Human PRELI domain containing protein 3A belongs to a family of mitochondrial lipid transfer proteins. The site considered here spans a set of β-strands, their connecting loops and the adjoining helices, and it mixes nonpolar patches with charged side chains.

The target sequence is: MKIWSSEHVFGHPWDTVIQAAMRKYPNPMNPSVLGVDVLQRRVDGRGRLHSLRLLSTEWGLPSLVRAILGTSRTLTYIREHSVVDPVEKKMELCSTNITLTNLVSVNERLVYTPHPENPEMTVLTQEAIITVKGISLGSYLESLMANTISSNAKKGWAAIEWIIEHSESAVS

The starting design, a minibinder of 82 residues, is: QKKFSDNPFLKDFKKSGEPPIRFFGPDEKEEGKKALKVRLDLIEELIKELGENHPLTQEAKKNYEIYKRRLIEYFKEKEKRQ

The predicted pose of the binder on its target:
């Protein structure tokens, strides 16, 4: 089991970042996301917006990782549940892979909140728990996968910035 | 009695409730075929992992048919504008 975490600060208010995050795909800054499908949306009894999505993505797993896992597939399918709370100004996103589950489990949690010292900024905290199953050298593979997750997270941040910038450009 | 319209982010989705059909490469028909294949492969994997009757699998099948119709209409509109 490997735990990866990251903190990133966007130079934009929470509302702006959340709207961009919900419209993030398709996006040229993260072409590895090949499909995003919103299956359900509902507002709960406390006014929070729930979204269930399926993502089709290329994880970019190194060839060594794929060889050891015994898979030639580069495409991974991810189940994602997000909750946007406009009262608490919090978006929480939890995701898990729904394929290759006999070999690997990747669970991610993203939380977007206003920056505690500057409401014109937004903090994104990310955690991933990576578990390779059934082999004693799994910790090595987990570390290689953490590098892939870190690289993909940076593409996700760039995708959000791209949406914000192109919303501005479309107006002008 | 819950009020869906009271969520400010739901108001934003009324105008763009479905993702747009957009392609970034020069061969949009080939990209469209790949987009359909990605969704067919997704459904196949969900059947394998969860079973055909699982609610998630059934929602994915319904979504695929909607997406396919939107894609066909997108290309029909493009051909009429030639």
């Amino acid at each position: 089991m490997k735990i990866w975490s990251s903190e990133h600060v966007f130079g934009h208010p929470w509302d702006t970042v959340i709207q961009a995050a919900m419209r993030k795909y398709p996006n040229p800054m993260n072409p590895s996301v090949l499909g995003v499908d919103v299956l359900q949306r509902r507002v709960d009894g406390r006014g929070r917006l729930h979204s269930l999505r399926l993502l089709s993505t290329e994880w970019g797993l190194p060839s060594l990782v794929r060889a050891i896992l015994g898979t030639s597939r580069t495409l991974t399918y991810i189940r994602e549940h997000s909750v946007v709370d406009p009262v608490e100004k919090k978006m929480e996103l939890c995701s898990t892979n729904i394929t290759l589950t006999n070999l690997v489990s990747v669970n991610e949690r993203l939380v977007y909140t206003p920056h505690p010292e500057n409401p014109e900024m937004t903090v994104l905290t990310q955690e991933a728990i990576i578990t390779v199953k059934g082999i004693s050298l799994g910790s090595y593979l987990e570390s290689l996968m953490a590098n892939t997750i870190s690289s993909n997270a940076k593409k996700g941040w760039a995708a959000i910035e791209w949406i914000i910038e192109h919303s501005e450009s479309a107006v002008s | 009695q819950k009020k869906f319209s009271d969520n400010p982010f739901l108001k934003d989705f009324k105008k763009s409730g479905e993702p747009p059909i957009r392609f970034f490469g020069p061969d949009e028909k080939e990209e469209g075929k790949k987009a359909l294949k990605v969704r067919l492969d997704l459904i196949e994997e969900l059947i394998k992992e969860l079973g055909e009757n699982h609610p998630l699998t059934q929602e994915a099948k319904k979504n695929y048919e909607i997406y396919k119709r939107r894609l066909i209409e997108y290309f029909k509109e493009k051909e009429k504008r030639q």

All structures and outcomes here are computed predictions, and experiments might show something different.

At the start, the binder's first helix sets Phe9 and Phe13 against a target surface that includes Trp14, Ile18, Met22 and Leu49. Its second and third helices lie across the target's strands, around Leu34, Asp37, Leu39 and Tyr77. Each trial modifies the working design, the best variant so far, and is compared with it.

The first trial, Phe13→Gln, leaves the ranking about the same. Phenylalanine rests against target Met22, Arg41 and Leu49, whereas glutamine gives up Leu49, keeps the others and hydrogen-bonds to Arg41. The polar bonding may offset the lost nonpolar contact. The working design keeps Phe13.

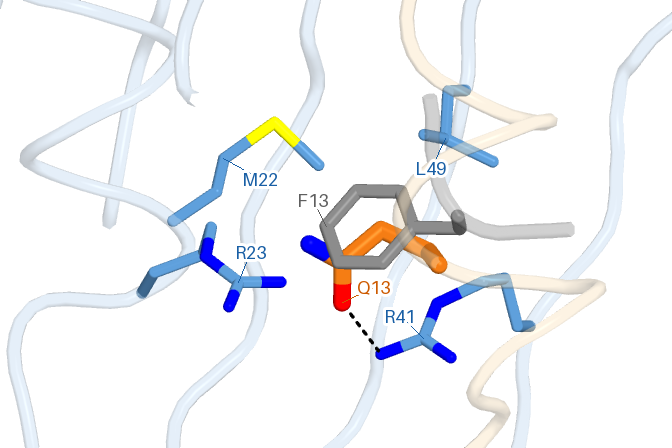
Phe13→Gln beside target Met22, Arg23, Arg41 and Leu49, with the old side chain in gray, the new one in orange and target residues in blue. Each close-up shows one of several predicted models, with close polar atoms joined by dashes; the description keeps to bonds found in a majority of the models.

At the same position, Phe13→Ser ranks far lower. The variant has no reliably predicted pose, so its contacts cannot be read. Since glutamine is tolerated, a reasonable inference is that serine fails through short reach more than through polarity.

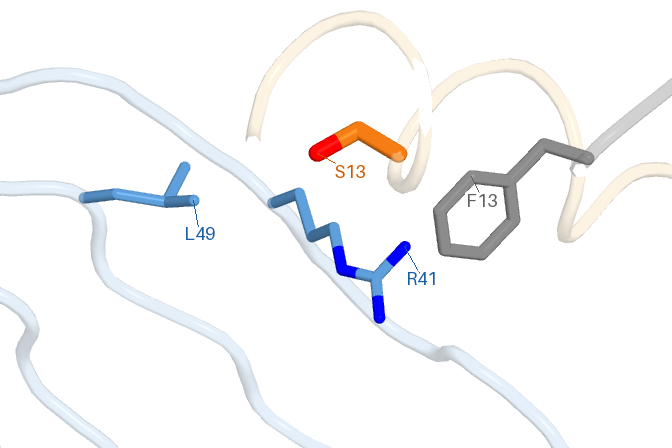
Phe13→Ser near target Arg41 and Leu49, with the old binder superimposed on the new pose.

In the binder's second helix, Val38→Asn comes out behind in the prediction. Valine meets target Leu34, while the asparagine variant cannot be placed with confidence. An amide, which is costly to strip of water, is probably a poor partner for that leucine. Valine stays.

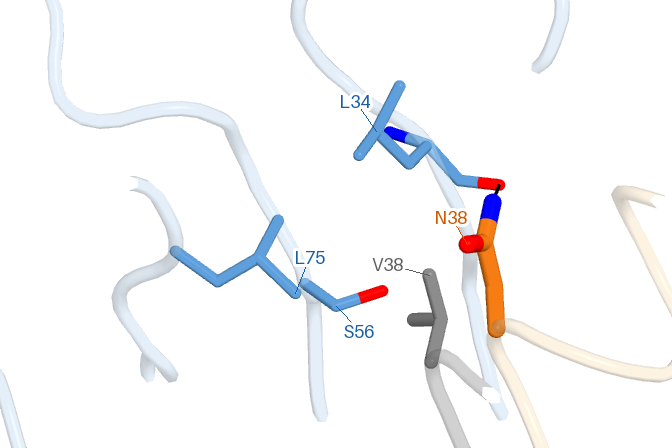
Binder Val38→Asn with target Leu34, Ser56 and Leu75.

The combination Leu10→Tyr + Arg39→Lys + Glu59→Gln is predicted to strengthen binding greatly. In the first helix, Leu10 only grazes target Val43 and Leu49, whereas tyrosine lies against target Pro86. Lys39 preserves arginine's salt bridge to target Asp37 and adds a hydrogen bond to the backbone of target Val36. Gln59 touches target Leu39 as glutamate did, without the charge. Elsewhere, binder Glu45 loses its salt bridge to target Arg73. The gain cannot be assigned to any one substitution, and all three enter the working design.

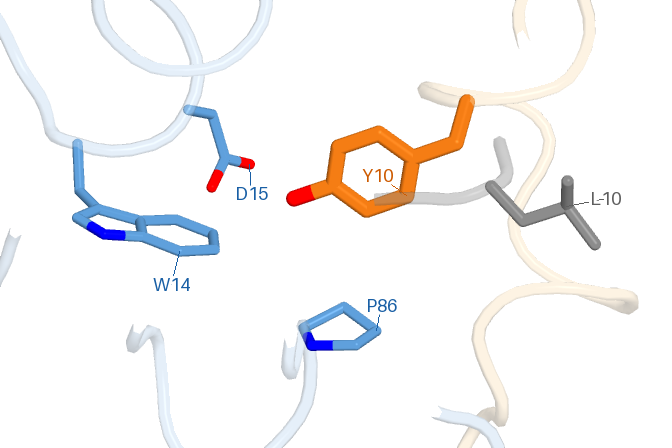
Leu10→Tyr with target Trp14, Asp15 and Pro86, the old binder overlaid on the new pose.

With Glu45→Phe, the design ranks higher. Glutamate at this second-helix position now touches only target Tyr77. Phenylalanine keeps that contact and extends to Ile98 and Thr99 in a target loop. This largely nonpolar patch plausibly suits an aromatic ring better than a carboxylate, and Phe45 is carried forward.

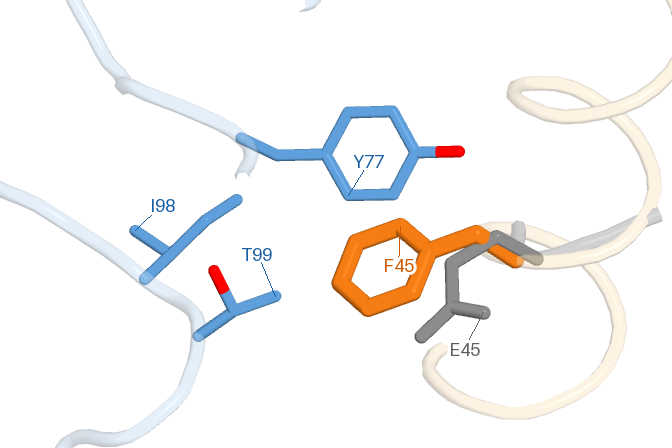
Glu45→Phe with target Tyr77, Ile98 and Thr99.

Asn63→Trp, in the third helix, is predicted to weaken binding sharply. Asparagine hydrogen-bonds to target Asp37 and to the backbone of target Val38. Tryptophan retains the backbone bond and spreads over both residues and target Leu39, but loses the bond to Asp37. A compact polar group seems to fit this strand better than a bulky ring, and Asn63 remains.

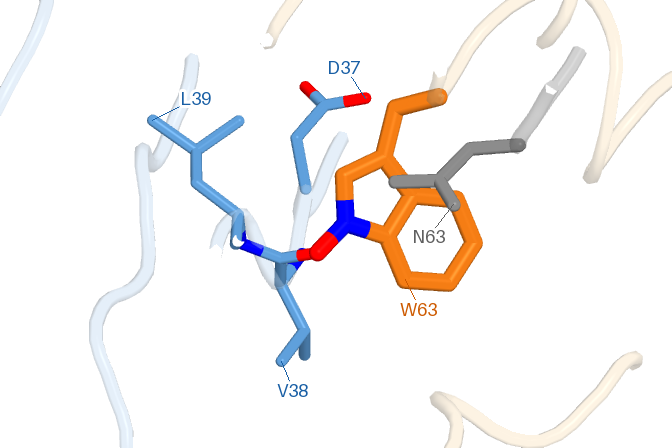
Asn63→Trp with target Asp37, Val38 and Leu39.

The substitution Tyr10→Asn comes out far behind in the prediction. In the current working design, tyrosine contacts target Val43, Leu49 and Pro86 and hydrogen-bonds to the backbone of target Gly47. No dependable pose emerges with asparagine, which is presumably too small and polar to cover this patch.

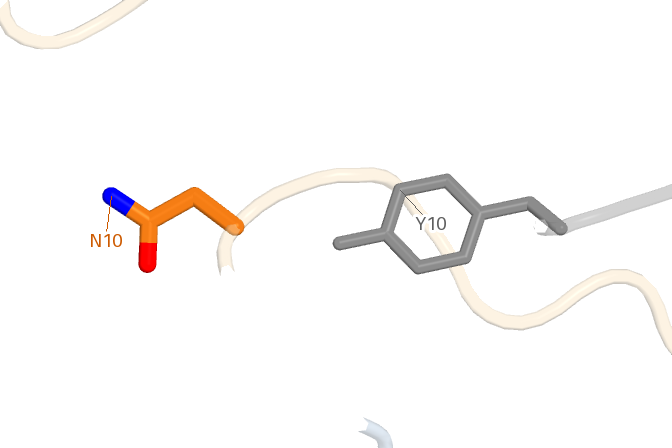
Tyr10→Asn, with the old binder superimposed on the new pose.

Tyr10→His ranks slightly higher and joins the working design. Histidine stays against target Val43 and Leu49 but relinquishes Pro86 and Gly47. Its binder neighbours take these up: Asn7 bonds to the Gly47 backbone and Pro8 meets Pro86, while Phe9 regains target Met22. The smaller ring may preserve a flat packing face, which asparagine lacks, while letting nearby residues settle.

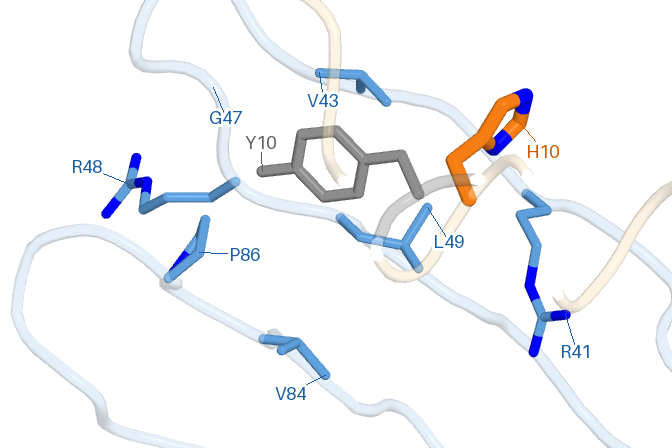
Tyr10→His among target Arg41, Val43, Gly47, Arg48, Leu49, Val84 and Pro86.

Together, Asp12→Thr + Ser16→Trp + Arg22→Glu rank far lower. Thr12 reaches target Met22 and Arg23, where aspartate made little contact, and Trp16 trades serine's hydrogen bond to Arg23 for packing along the target strand from Val38 to Arg41. Binder Arg22 had bonded to the backbones of target Arg23 and Pro26 and lain against Pro26, Trp162 and Ile163, whereas glutamate merely brushes Trp162. Although this removes a positive charge near Arg23, a carboxylate cannot donate hydrogen bonds as arginine does. That loss may matter, but the trial does not separate the three substitutions, and none is kept.

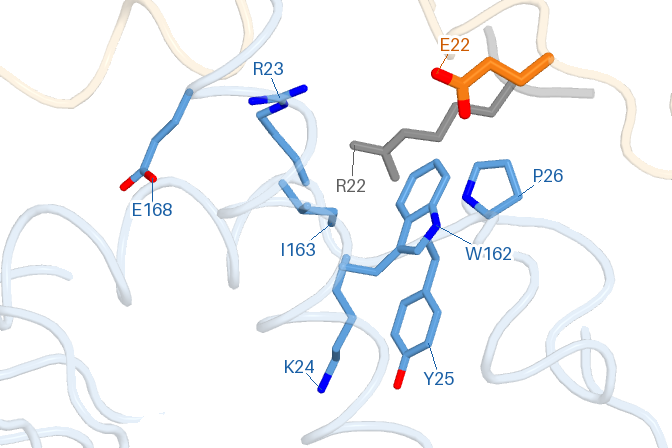
Arg22→Glu with target Arg23, Lys24, Tyr25, Pro26, Trp162, Ile163 and Glu168.

Asn7→Val comes out about level and is not adopted. In the loop before the first helix, asparagine touches target Val43 and Pro86 and bonds to the backbones of target Gly47 and Val84. Valine makes no lasting contact. The binder shifts, and its Phe4 moves onto target Ile18, Met22 and Val84 as its Phe9 leaves Trp14 and Ile18. One ring may be compensating for the other.

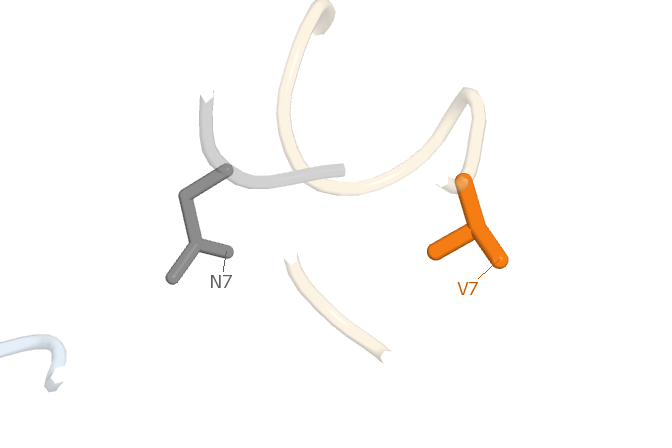
Asn7→Val, with the old binder overlaid on the new pose.

Predicted binding weakens with Phe9→Ile. The phenylalanine ring contacts Trp14, Asp15, Ile18, Gln19 and Met22 along a target helix, as well as target Val84. Isoleucine holds only Trp14 and Ile18. Nonpolar character alone appears insufficient without the ring's breadth, so Phe9 is retained.

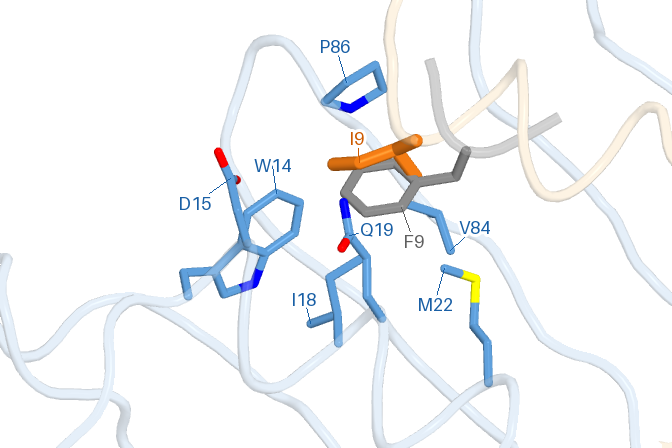
Phe9→Ile with target Trp14, Asp15, Ile18, Gln19, Met22, Val84 and Pro86.

Gln59→Leu falls slightly behind in the prediction. Both side chains lie against target Leu39, so the local contacts do not explain the difference. Farther away, binder Phe13 exchanges target Val38 and Arg41 for Arg23, and binder Pro19 leaves target Val36. Glutamine stays.

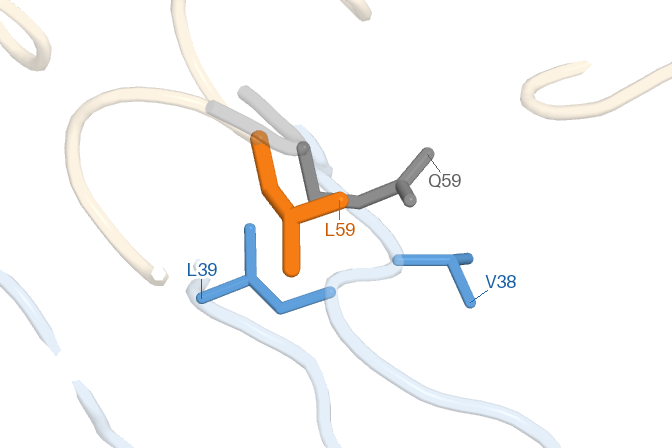
Gln59→Leu beside target Val38 and Leu39.

The trial Asn7→Met + Pro19→Trp + Gln59→Trp ranks far lower. Methionine touches target Trp14 and Pro86 but lacks asparagine's hydrogen bonds. Trp19 spreads from proline's partner, target Val36, onto Tyr25, Pro26 and the stretch from Val33 to Gly35. Trp59 keeps target Leu39 and adds bonds to the backbone there and at Val38. The pose shifts, and binder Phe9 loses target Trp14 and Met22. The added bulk may displace the binder, though no single substitution can be blamed, and all are set aside.

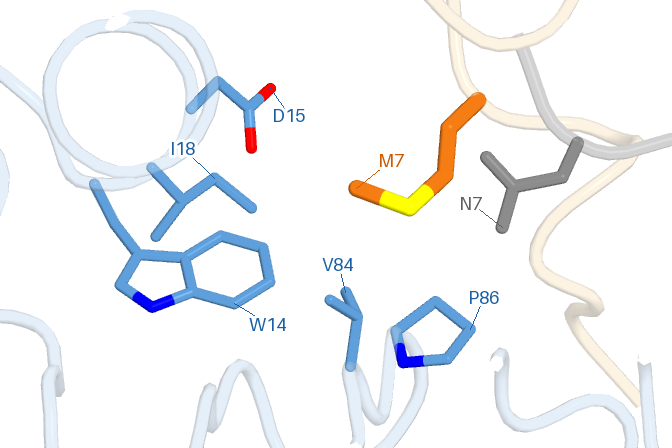
Asn7→Met with target Trp14, Asp15, Ile18, Val84 and Pro86, the old binder superimposed on the new pose.

Ser5→His makes no appreciable difference to the ranking and is not kept. Serine in this binder loop scarcely reaches target Val43, and histidine finds no stable partner, which suggests that the position contributes little.

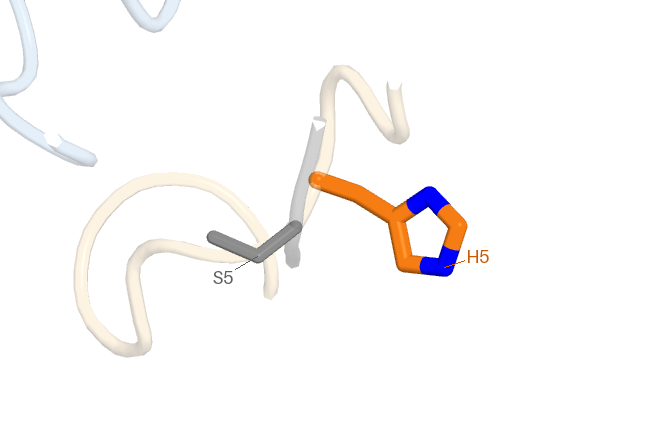
Ser5→His, with the old binder overlaid on the new pose.

With Gly17→Glu, predicted binding is essentially unchanged. The binder loop keeps its backbone hydrogen bond to target Arg23, and glutamate adds a salt bridge to the same residue. The cost of desolvating the charges, or of losing glycine's backbone freedom, may cancel the benefit. Glycine remains.

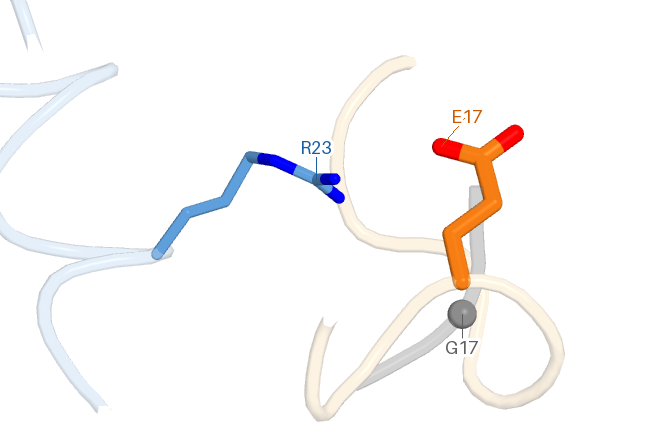
Gly17→Glu beside target Arg23.

The best design overall carries Leu10→His + Arg39→Lys + Glu45→Phe + Glu59→Gln and ranks far higher than the start, with a confidently predicted interface.

Its sequence is: QKKFSDNPFHKDFKKSGEPPIRFFGPDEKEEGKKALKVKLDLIEFLIKELGENHPLTQQAKKNYEIYKRRLIEYFKEKEKRQ

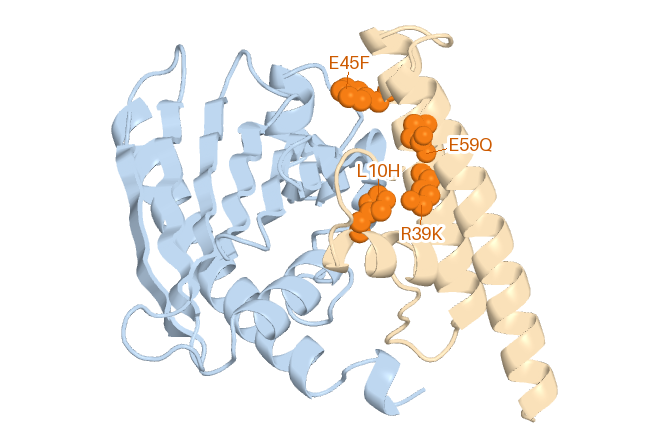
The whole final complex, with the target in pale blue, the binder in pale orange and side chains that differ from the start as orange spheres.

Against this target, the predictions favor rings at particular binder positions: phenylalanine at 9 against the target helix around Ile18, histidine or tyrosine at 10 beside target Val43 and Leu49, and phenylalanine at 45 over target Tyr77, Ile98 and Thr99. Binder position 13 appears to need the reach of phenylalanine or glutamine, and position 38 a nonpolar partner for target Leu34.

The favored polar contacts center on target Asp37 and the adjacent backbone, met by binder Asn63 and Lys39, with Gln59 alongside on target Leu39. Binder Arg22 links the target backbone near Pro26 with Trp162, although neither it nor Lys39 is tested alone. The predictions disfavor small polar residues at binder positions 10, 13 and 38, isoleucine at 9 and tryptophan at 63. They also caution against combinations that add bulk while giving up existing hydrogen bonds to the target backbone.